Interviewer: The target is a thiamine-binding protein domain-containing protein from Hoyosella, possibly just one domain of it.

Target sequence: MLLAFSVSPAAGDDSGSVSAAVAAAIRVVRESGLPHETTAMFTTIEGEWDEVMAVVKRACDAVGQYSSRTSLVLKADIRPGFTGQLQAKVERVESLLSDSPDQ

The starting design is a 91-residue minibinder: SRFEELLEKYEDYFVGMRKGHGYAGNLAFLAEEEGFTEEELRESAENSRREEIKENFPFLSEEEVEELAEGFAEEMMEEYEEYLEEEEANS

In silico complex, binder last:
Amino acid sequence: MLLAFSVSPAAGDDSGSVSAAVAAAIRVVRESGLPHETTAMFTTIEGEWDEVMAVVKRACDAVGQYSSRTSLVLKADIRPGFTGQLQAKVERVESLLSDSPDQ
Amino acid sequence: SRFEELLEKYEDYFVGMRKGHGYAGNLAFLAEEEGFTEEELRESAENSRREEIKENFPFLSEEEVEELAEGFAEEMMEEYEEYLEEEEANS
């Protein structure tokens, strides 16, 4: 599956840096060893359902060390038997940007 | 602005995208840990918003998608700038 998520300390009870909280969550993702990418809105992970959801839970717990309330947004594309989808997506976008007809 | 016109035209569709979840944390991570410039942050925000809008609102024209993506990305950049001001004041 491909799962894109964003986790943030909730507004109004900031007990620490929003940047530190989010960095802690992304470190959880990096340490998982799963294929991943971080953009302005989302960190996207590729893997098996139980493996990905466990990583997301731990990422949320990491933010929970910085705030009593955690905001989570996520979406998933669930395609059994498909792998390497995240890398193929990134390569396709880069190819289009490099060879744009507008150039 | 064209962005404000589109927000009024589609108000009920975009209420959640303007309120609720903040993205200043991801922007700060990209700037501080990945070395993104302001221009790179803005480009990533626009691309992310464009993808989200296309996926959730397939009935929008290409012009509408681009104007909305640019406007929502600008709101994300304003939120990030406010975060930086707040962090500086508390440091």
């Amino acid at each position: 599956m491909l799962l894109a998520f964003s986790v943030s300390p909730a507004a109004g009870d900031d007990s620490g840096s929003v940047s530190a909280a989010v960095a802690a969550a992304i470190r959880v993702v990096r340490e998982s060893g799963l294929p991943h990418e971080t953009t302005a809105m989302f960190t996207t992970i590729e893997g098996e359902w139980d493996e990905v959801m466990a990583v997301v839970k731990r990422a949320c717990d990491a933010v929970g060390q910085y705030s009593s309330r955690t905001s989570l947004v996520l979406k998933a594309d669930i395609r059994p038997g498909f792998t390497g989808q995240l890398q193929a997506k990134v390569e396709r976008v880069e190819s289009l940007l490099s060879d744009s007809p507008d150039q | 602005s064209r962005f404000e016109e589109l927000l009024e035209k589609y108000e009920d569709y975009f209420v959640g995208m303007r309120k609720g979840h903040g993205y200043a944390g991801n922007l700060a991570f990209l700037a501080e840990e990945e070395g993104f410039t302001e221009e790179e942050l803005r480009e990533s925000a626009e691309n992310s918003r464009r993808e989200e809008i296309k996926e959730n609102f397939p009935f929008l024209s290409e012009e509408e998608v681009e104007e909305l993506a640019e406007g929502f990305a600008e709101e994300m950049m304003e939120e990030y700038e406010e975060y930086l001001e707040e962090e500086e004041a508390n440091s």

What is the site like?

Designer: It combines target strands, including S6 to P9 and T38 to T39, with a helical face bearing V18, A23 and I26. Target loop residues A40 and M41 offer nonpolar surface, while R27, R30, K75 and K89 supply positive charge. Every structure and binding effect here is computed, not measured.

Interviewer: The first trial makes the binder mutations H21→R, A24→L and Y83→L. What happens?

Designer: The set is predicted to be neutral, so the starting design stays. H21, in helix 2, hydrogen bonds to target S6 and S71, whereas arginine lies against target A11. L83, in helix 4, gives up tyrosine's hydrogen bonds to target S17 and S19. Position 24 has no lasting contact either way. The contacts don't explain why these losses cost so little.

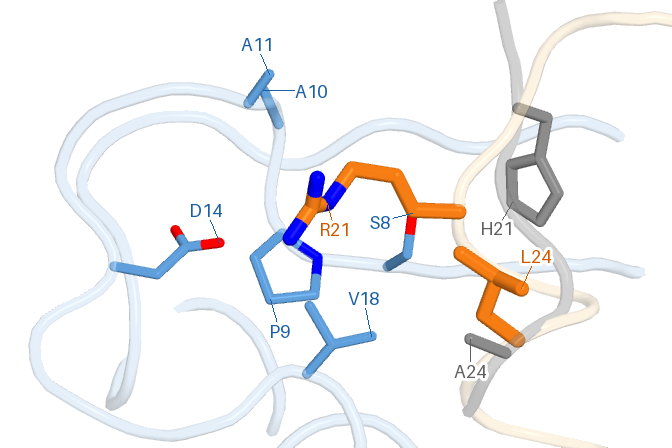
H21→R and A24→L near target S8, A11 and V18, with old side chains gray, new ones orange and target residues blue. The close-ups each come from a single predicted structure, whose polar contacts are dashed; only those that persist from model to model count as bonds in the text.

Interviewer: What about H21→I, E34→W and S44→F?

Designer: Computed binding goes down sharply. Hydrophobic groups replace the histidine, a salt bridge from E34 to target R30, and a hydrogen bond from S44 to the backbone of target A40. The variant cannot be placed reliably, so blaming those polar losses is only an inference.

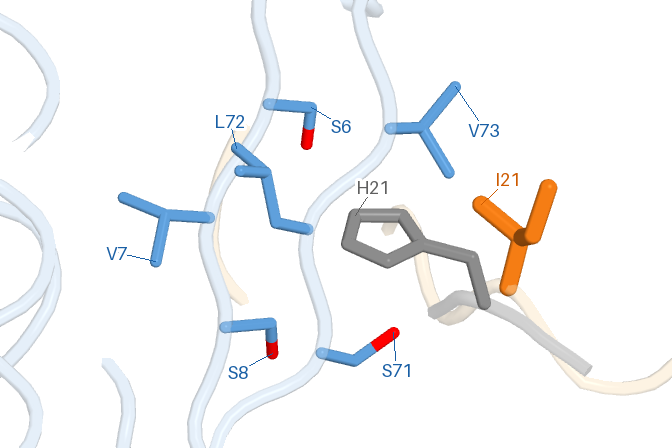
H21→I beside target S6, S8, S71 and V73.

Interviewer: And E55→P, M76→F and Y83→N?

Designer: That variant ranks far lower, and its position on the target is uncertain. Originally E55 pairs with target K75, M76 rests on target A40 and M41, and Y83 covers target V18. Proline may distort helix 3, and asparagine lacks tyrosine's reach, but their effects can't be separated.

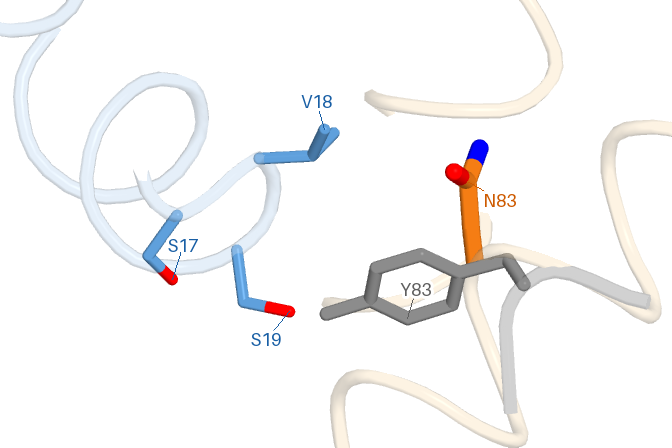
Y83→N with target S17, V18 and S19.

Interviewer: How do H21→L, L41→V and E55→D fare?

Designer: Predicted binding is much weaker. Leucine cannot make histidine's side-chain hydrogen bonds, leaving a backbone bond to target S71. Aspartate keeps the negative charge but loses the salt bridge to target K75, perhaps because it is shorter. Binder position 41 only grazes target A40 before and after.

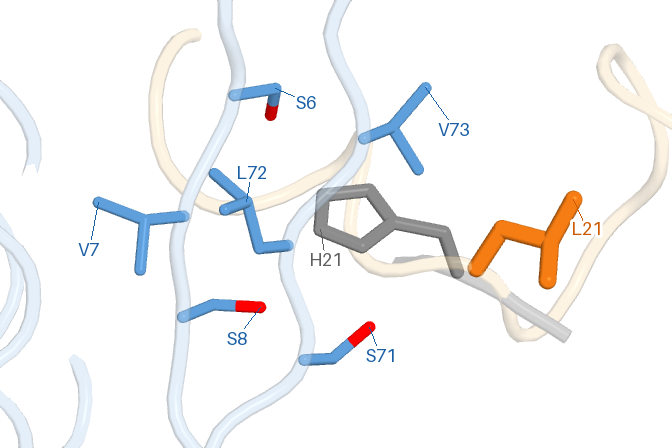
H21→L alongside target S6, V7, S8 and S71.

Interviewer: What comes of Y23→I, G25→S and E55→P?

Designer: Predicted affinity is lower. Y23 lies against target S6 and M41, while the smaller isoleucine merely brushes target A40. Serine at 25 adds little contact, and proline removes the pairing with target K75. Lost packing and lost charge attraction may both contribute.

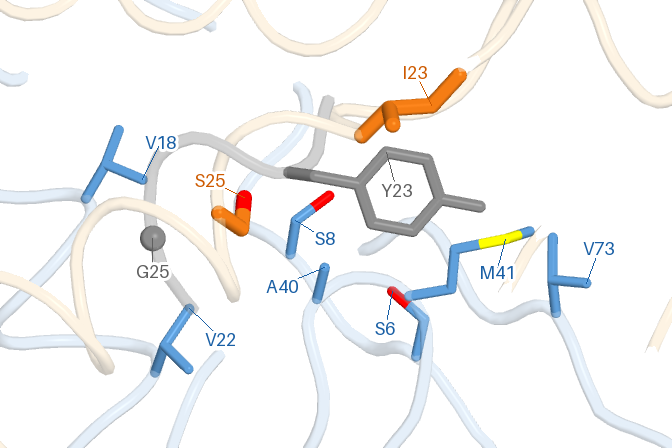
Y23→I and G25→S near target S6, V22, A40 and M41.

Interviewer: Suppose the mutations are L30→Y, A45→Q and Y83→F.

Designer: Together they are predicted to be strongly deleterious, and no dependable complex emerges. L30 sits on target T38 and T39, and A45 just reaches target A40, so larger residues might crowd that region. Phenylalanine also removes the hydrogen-bonding hydroxyl at 83. The start remains the best design so far.

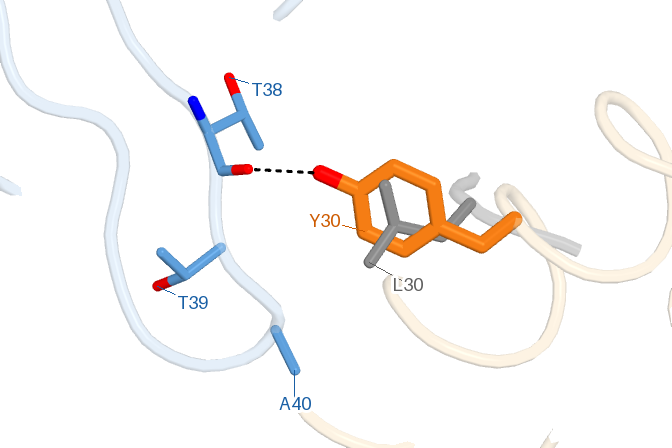
L30→Y next to target T38, T39 and A40.

Interviewer: What do G20→N, H21→R and S44→N do?

Designer: Computed binding goes up, making this the best design so far. R21 trades histidine's contacts for hydrogen bonds to the backbone of target P9 and A10, plus packing on A11. Its long side chain carries donors well suited to exposed carbonyls. N44 keeps the bond to target A40 and adds contact with T39, while loop residue N20 lightly touches the target strands, which glycine did not.

Elsewhere, binder G22 bonds to target S8, and binder E52 engages target M41 and K75. H21→R also appears in the neutral first trial, so the credit belongs to the set, and all three carry forward.

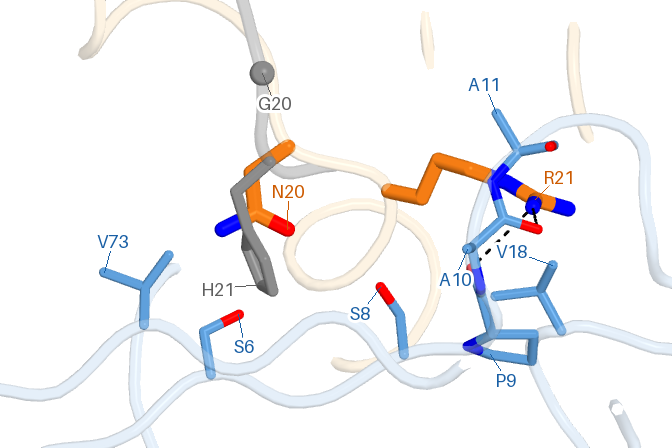
H21→R and G20→N with target S6, S8, P9, A10 and A11.

Interviewer: From that design, what about N26→Q, L30→Y and E40→W?

Designer: It ranks far lower, with no trustworthy placement. N26 hydrogen bonds to the backbone of target T39, a geometry that an extra methylene could upset. Binder E40 has no stable target contact. Both trials containing L30→Y fall steeply, which casts suspicion on it without isolating it.

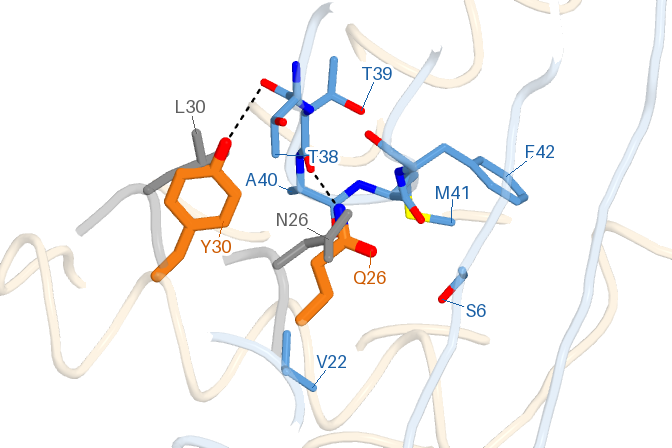
N26→Q and L30→Y beside target T38, T39, A40 and M41.

Interviewer: How does the trial of R21→K, A28→E and E43→I turn out?

Designer: Predicted binding is weaker. Lysine keeps the charge but loses the bonds to target P9 and A10, and binder G22 lets go of target S8. E28 gains a hydrogen bond to target S19, which alanine only skims, and I43 drops a faint contact with target L97. Charge alone may not be enough at 21.

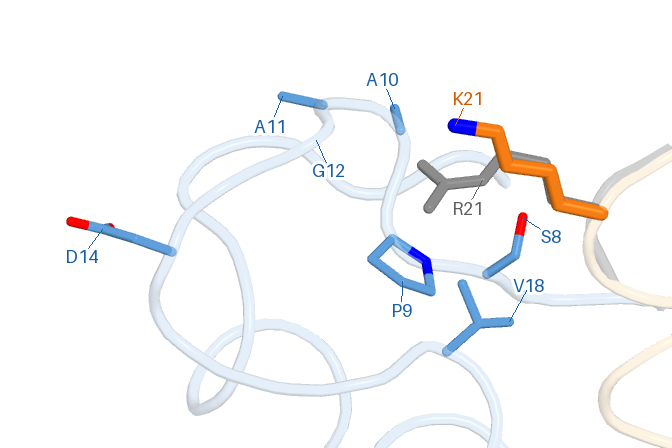
R21→K near target P9, A10, A11 and V18.

Interviewer: And F36→L, A45→K and E52→L?

Designer: Predicted affinity is much lower, and the binding geometry is unresolved. Leucine cannot replace E52's salt bridge to target K75, and lysine puts a long, charged side chain where alanine sits near target A40. F36 has no regular target contact, so any effect there may be indirect.

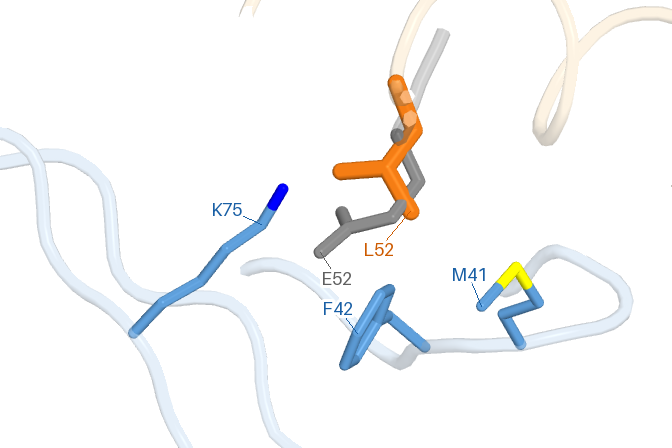
E52→L with target M41, F42 and K75.

Interviewer: What happens with L27→M, F36→V and N47→I?

Designer: The combination is predicted to be deleterious. Methionine rests on target A40 as leucine does, and positions 36 and 47 stay out of contact. Binder E52 loses its packing on target M41, and binder E87 on target S17, but the mutated residues' own contacts don't explain the drop.

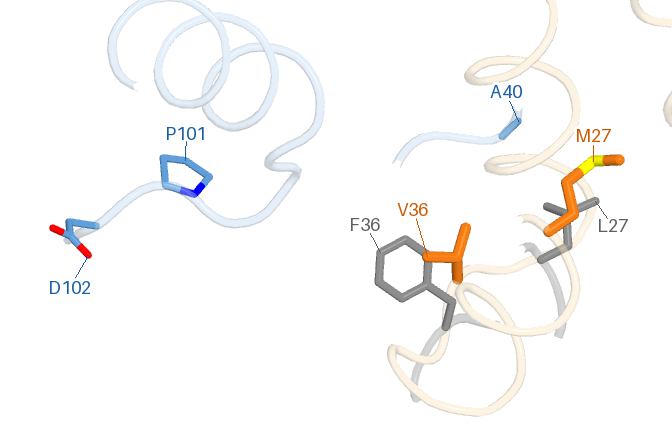
L27→M and F36→V with target A40, P101 and D102.

Interviewer: How about F36→Y, R49→L and Y83→L?

Designer: This ranks higher and becomes the best design so far, so all three are kept. L49 packs against target M41 as arginine does, and a nonpolar side chain plausibly suits methionine better. L83 keeps contact with target V18 but sheds tyrosine's hydrogen bonds, and Y36 stays off the target.

Binder E87 gains a bond to the backbone of target V18, and binder E33 a salt bridge to target R27, though binder M76 leaves target M41. No single mutation can claim the gain.

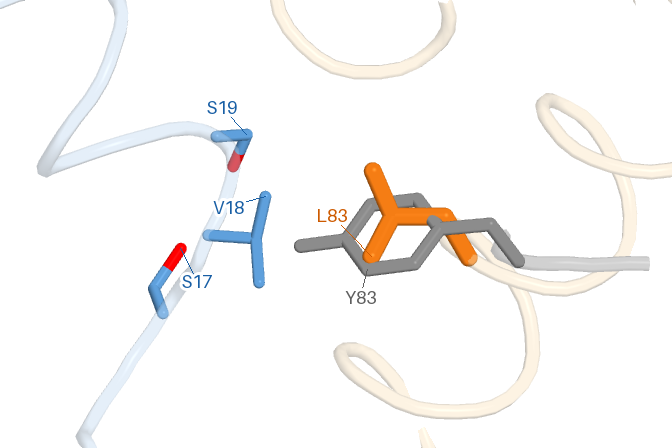
Y83→L beside target S17, V18 and S19.

Interviewer: What follows from S48→K, E51→A and E52→W?

Designer: Computed binding goes down a long way. K48 exchanges serine's contact with target M41 for a salt bridge to E37 and packing on T39. W52 still meets target F42 but loses M41 and K75, and A51 gives up a marginal contact with target K89. Binder N20 also loses a bond to target S6. The new contacts apparently don't repay the losses.

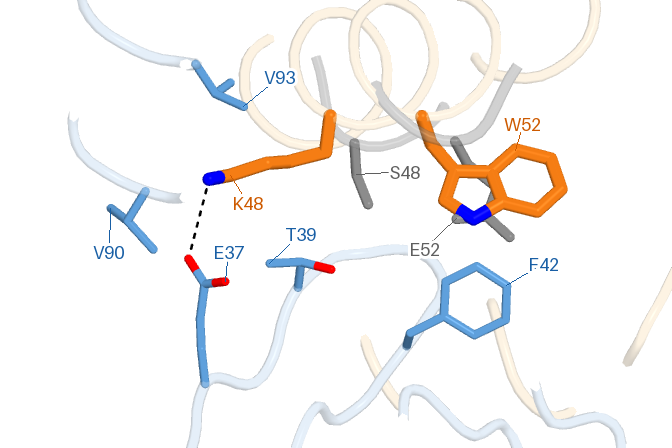
E52→W and S48→K near target E37, T39 and F42.

Interviewer: And E51→R, E75→I and E88→A?

Designer: They are predicted to be neutral and are not kept. R51 puts a positive charge near target K89, which glutamate hardly touches. Repulsion might be expected, but flexible side chains at an interface's edge may accommodate it. Binder positions 75 and 88 make no sustained contact in either form.

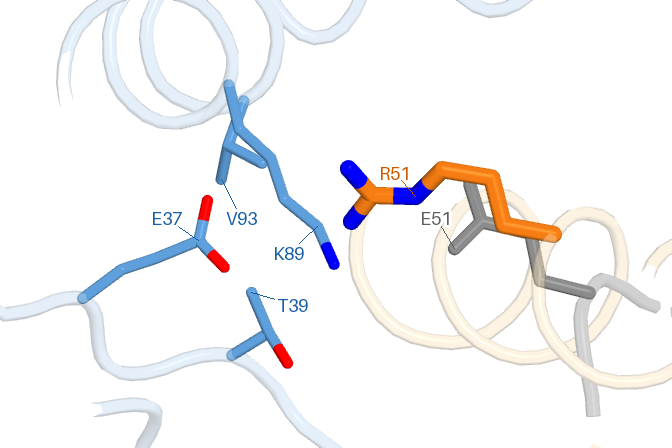
E51→R with target E37, T39, K89 and V93.

Interviewer: What do E34→S, A45→K and E87→D give?

Designer: Predicted binding is far weaker. E87 hydrogen bonds to target S17 and S19 and the backbone of V18 and S19, and the shorter aspartate keeps none of this. S34 loses a slight contact with target R30. K45 presses on target A40 more than alanine does, while binder N26 loses its packing there. Both lost reach and crowding are plausible causes.

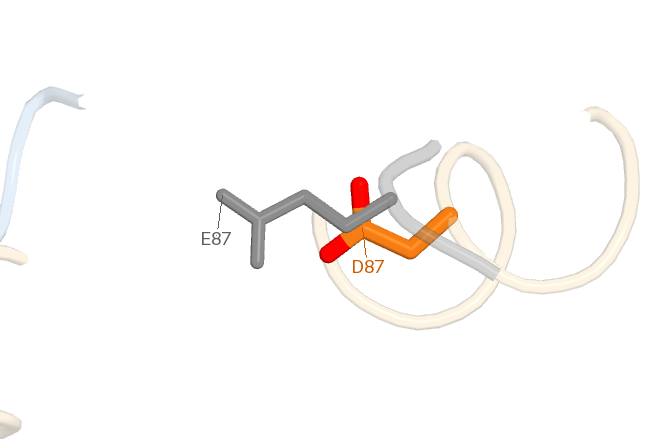
E87→D, with no target residue close enough to be drawn.

Interviewer: How do R21→I, F29→M and S48→A compare?

Designer: They rank far below the best design so far. There, R21 lies against target A11 and V18, and isoleucine retains only V18. M29 keeps phenylalanine's contacts with target A23 and I26 but swaps R30 for T38. A48 still meets target M41. These modest changes don't account for so large a fall.

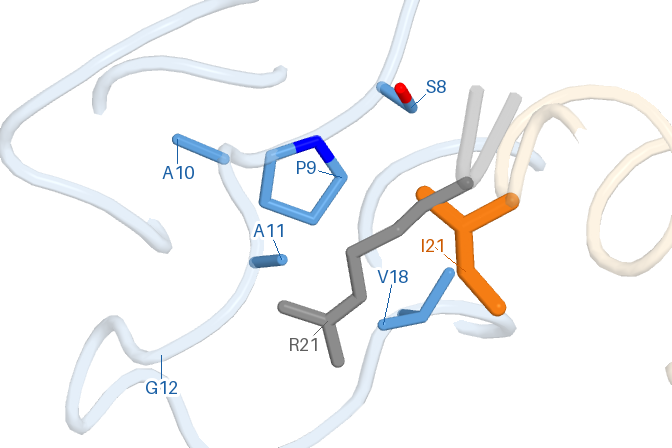
R21→I near target S8, A10, A11 and V18.

Interviewer: Which design is best overall?

Designer: The one carrying G20→N, H21→R, F36→Y, S44→N, R49→L and Y83→L. It ranks far higher than the start, and its interface is predicted with confidence.

Its sequence is: SRFEELLEKYEDYFVGMRKNRGYAGNLAFLAEEEGYTEEELRENAENSLREEIKENFPFLSEEEVEELAEGFAEEMMEEYEELLEEEEANS

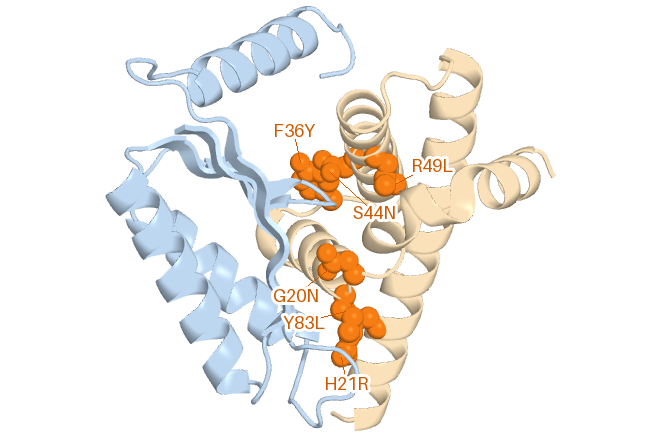
The whole final complex, with the target pale blue, the binder pale orange and side chains that differ from the start as orange spheres.

Interviewer: So what does this target want from a binder?

Designer: The predictions favor nonpolar packing framed by well-placed hydrogen bonds, though grouped mutations make each preference an inference. Binder M17, Y23 and L49 gather around target M41. Binder L27 covers target A40, L30 covers target T38 and T39, and aromatic F29 lies on target A23 and I26. Leucine at 83 suffices for target V18.

For polar contacts, they favor asparagines at 26 and 44 for the backbone of target T39 and A40, with N20 and G22 bonding to target S6 and S8. Arginine is preferred at 21, although its earlier hydrogen bonds are absent from the final model. Glutamates supply charge and reach: E33 to target R27, E52 and E55 to target K75, and E87 to target S17 through S19.

They disfavor combinations that shorten E55 or E87, put proline at 55, place hydrophobic residues at 21 or 52, or enlarge L30 or A45. Around target T38 to A40, the predictions favor keeping the binder's side chains compact.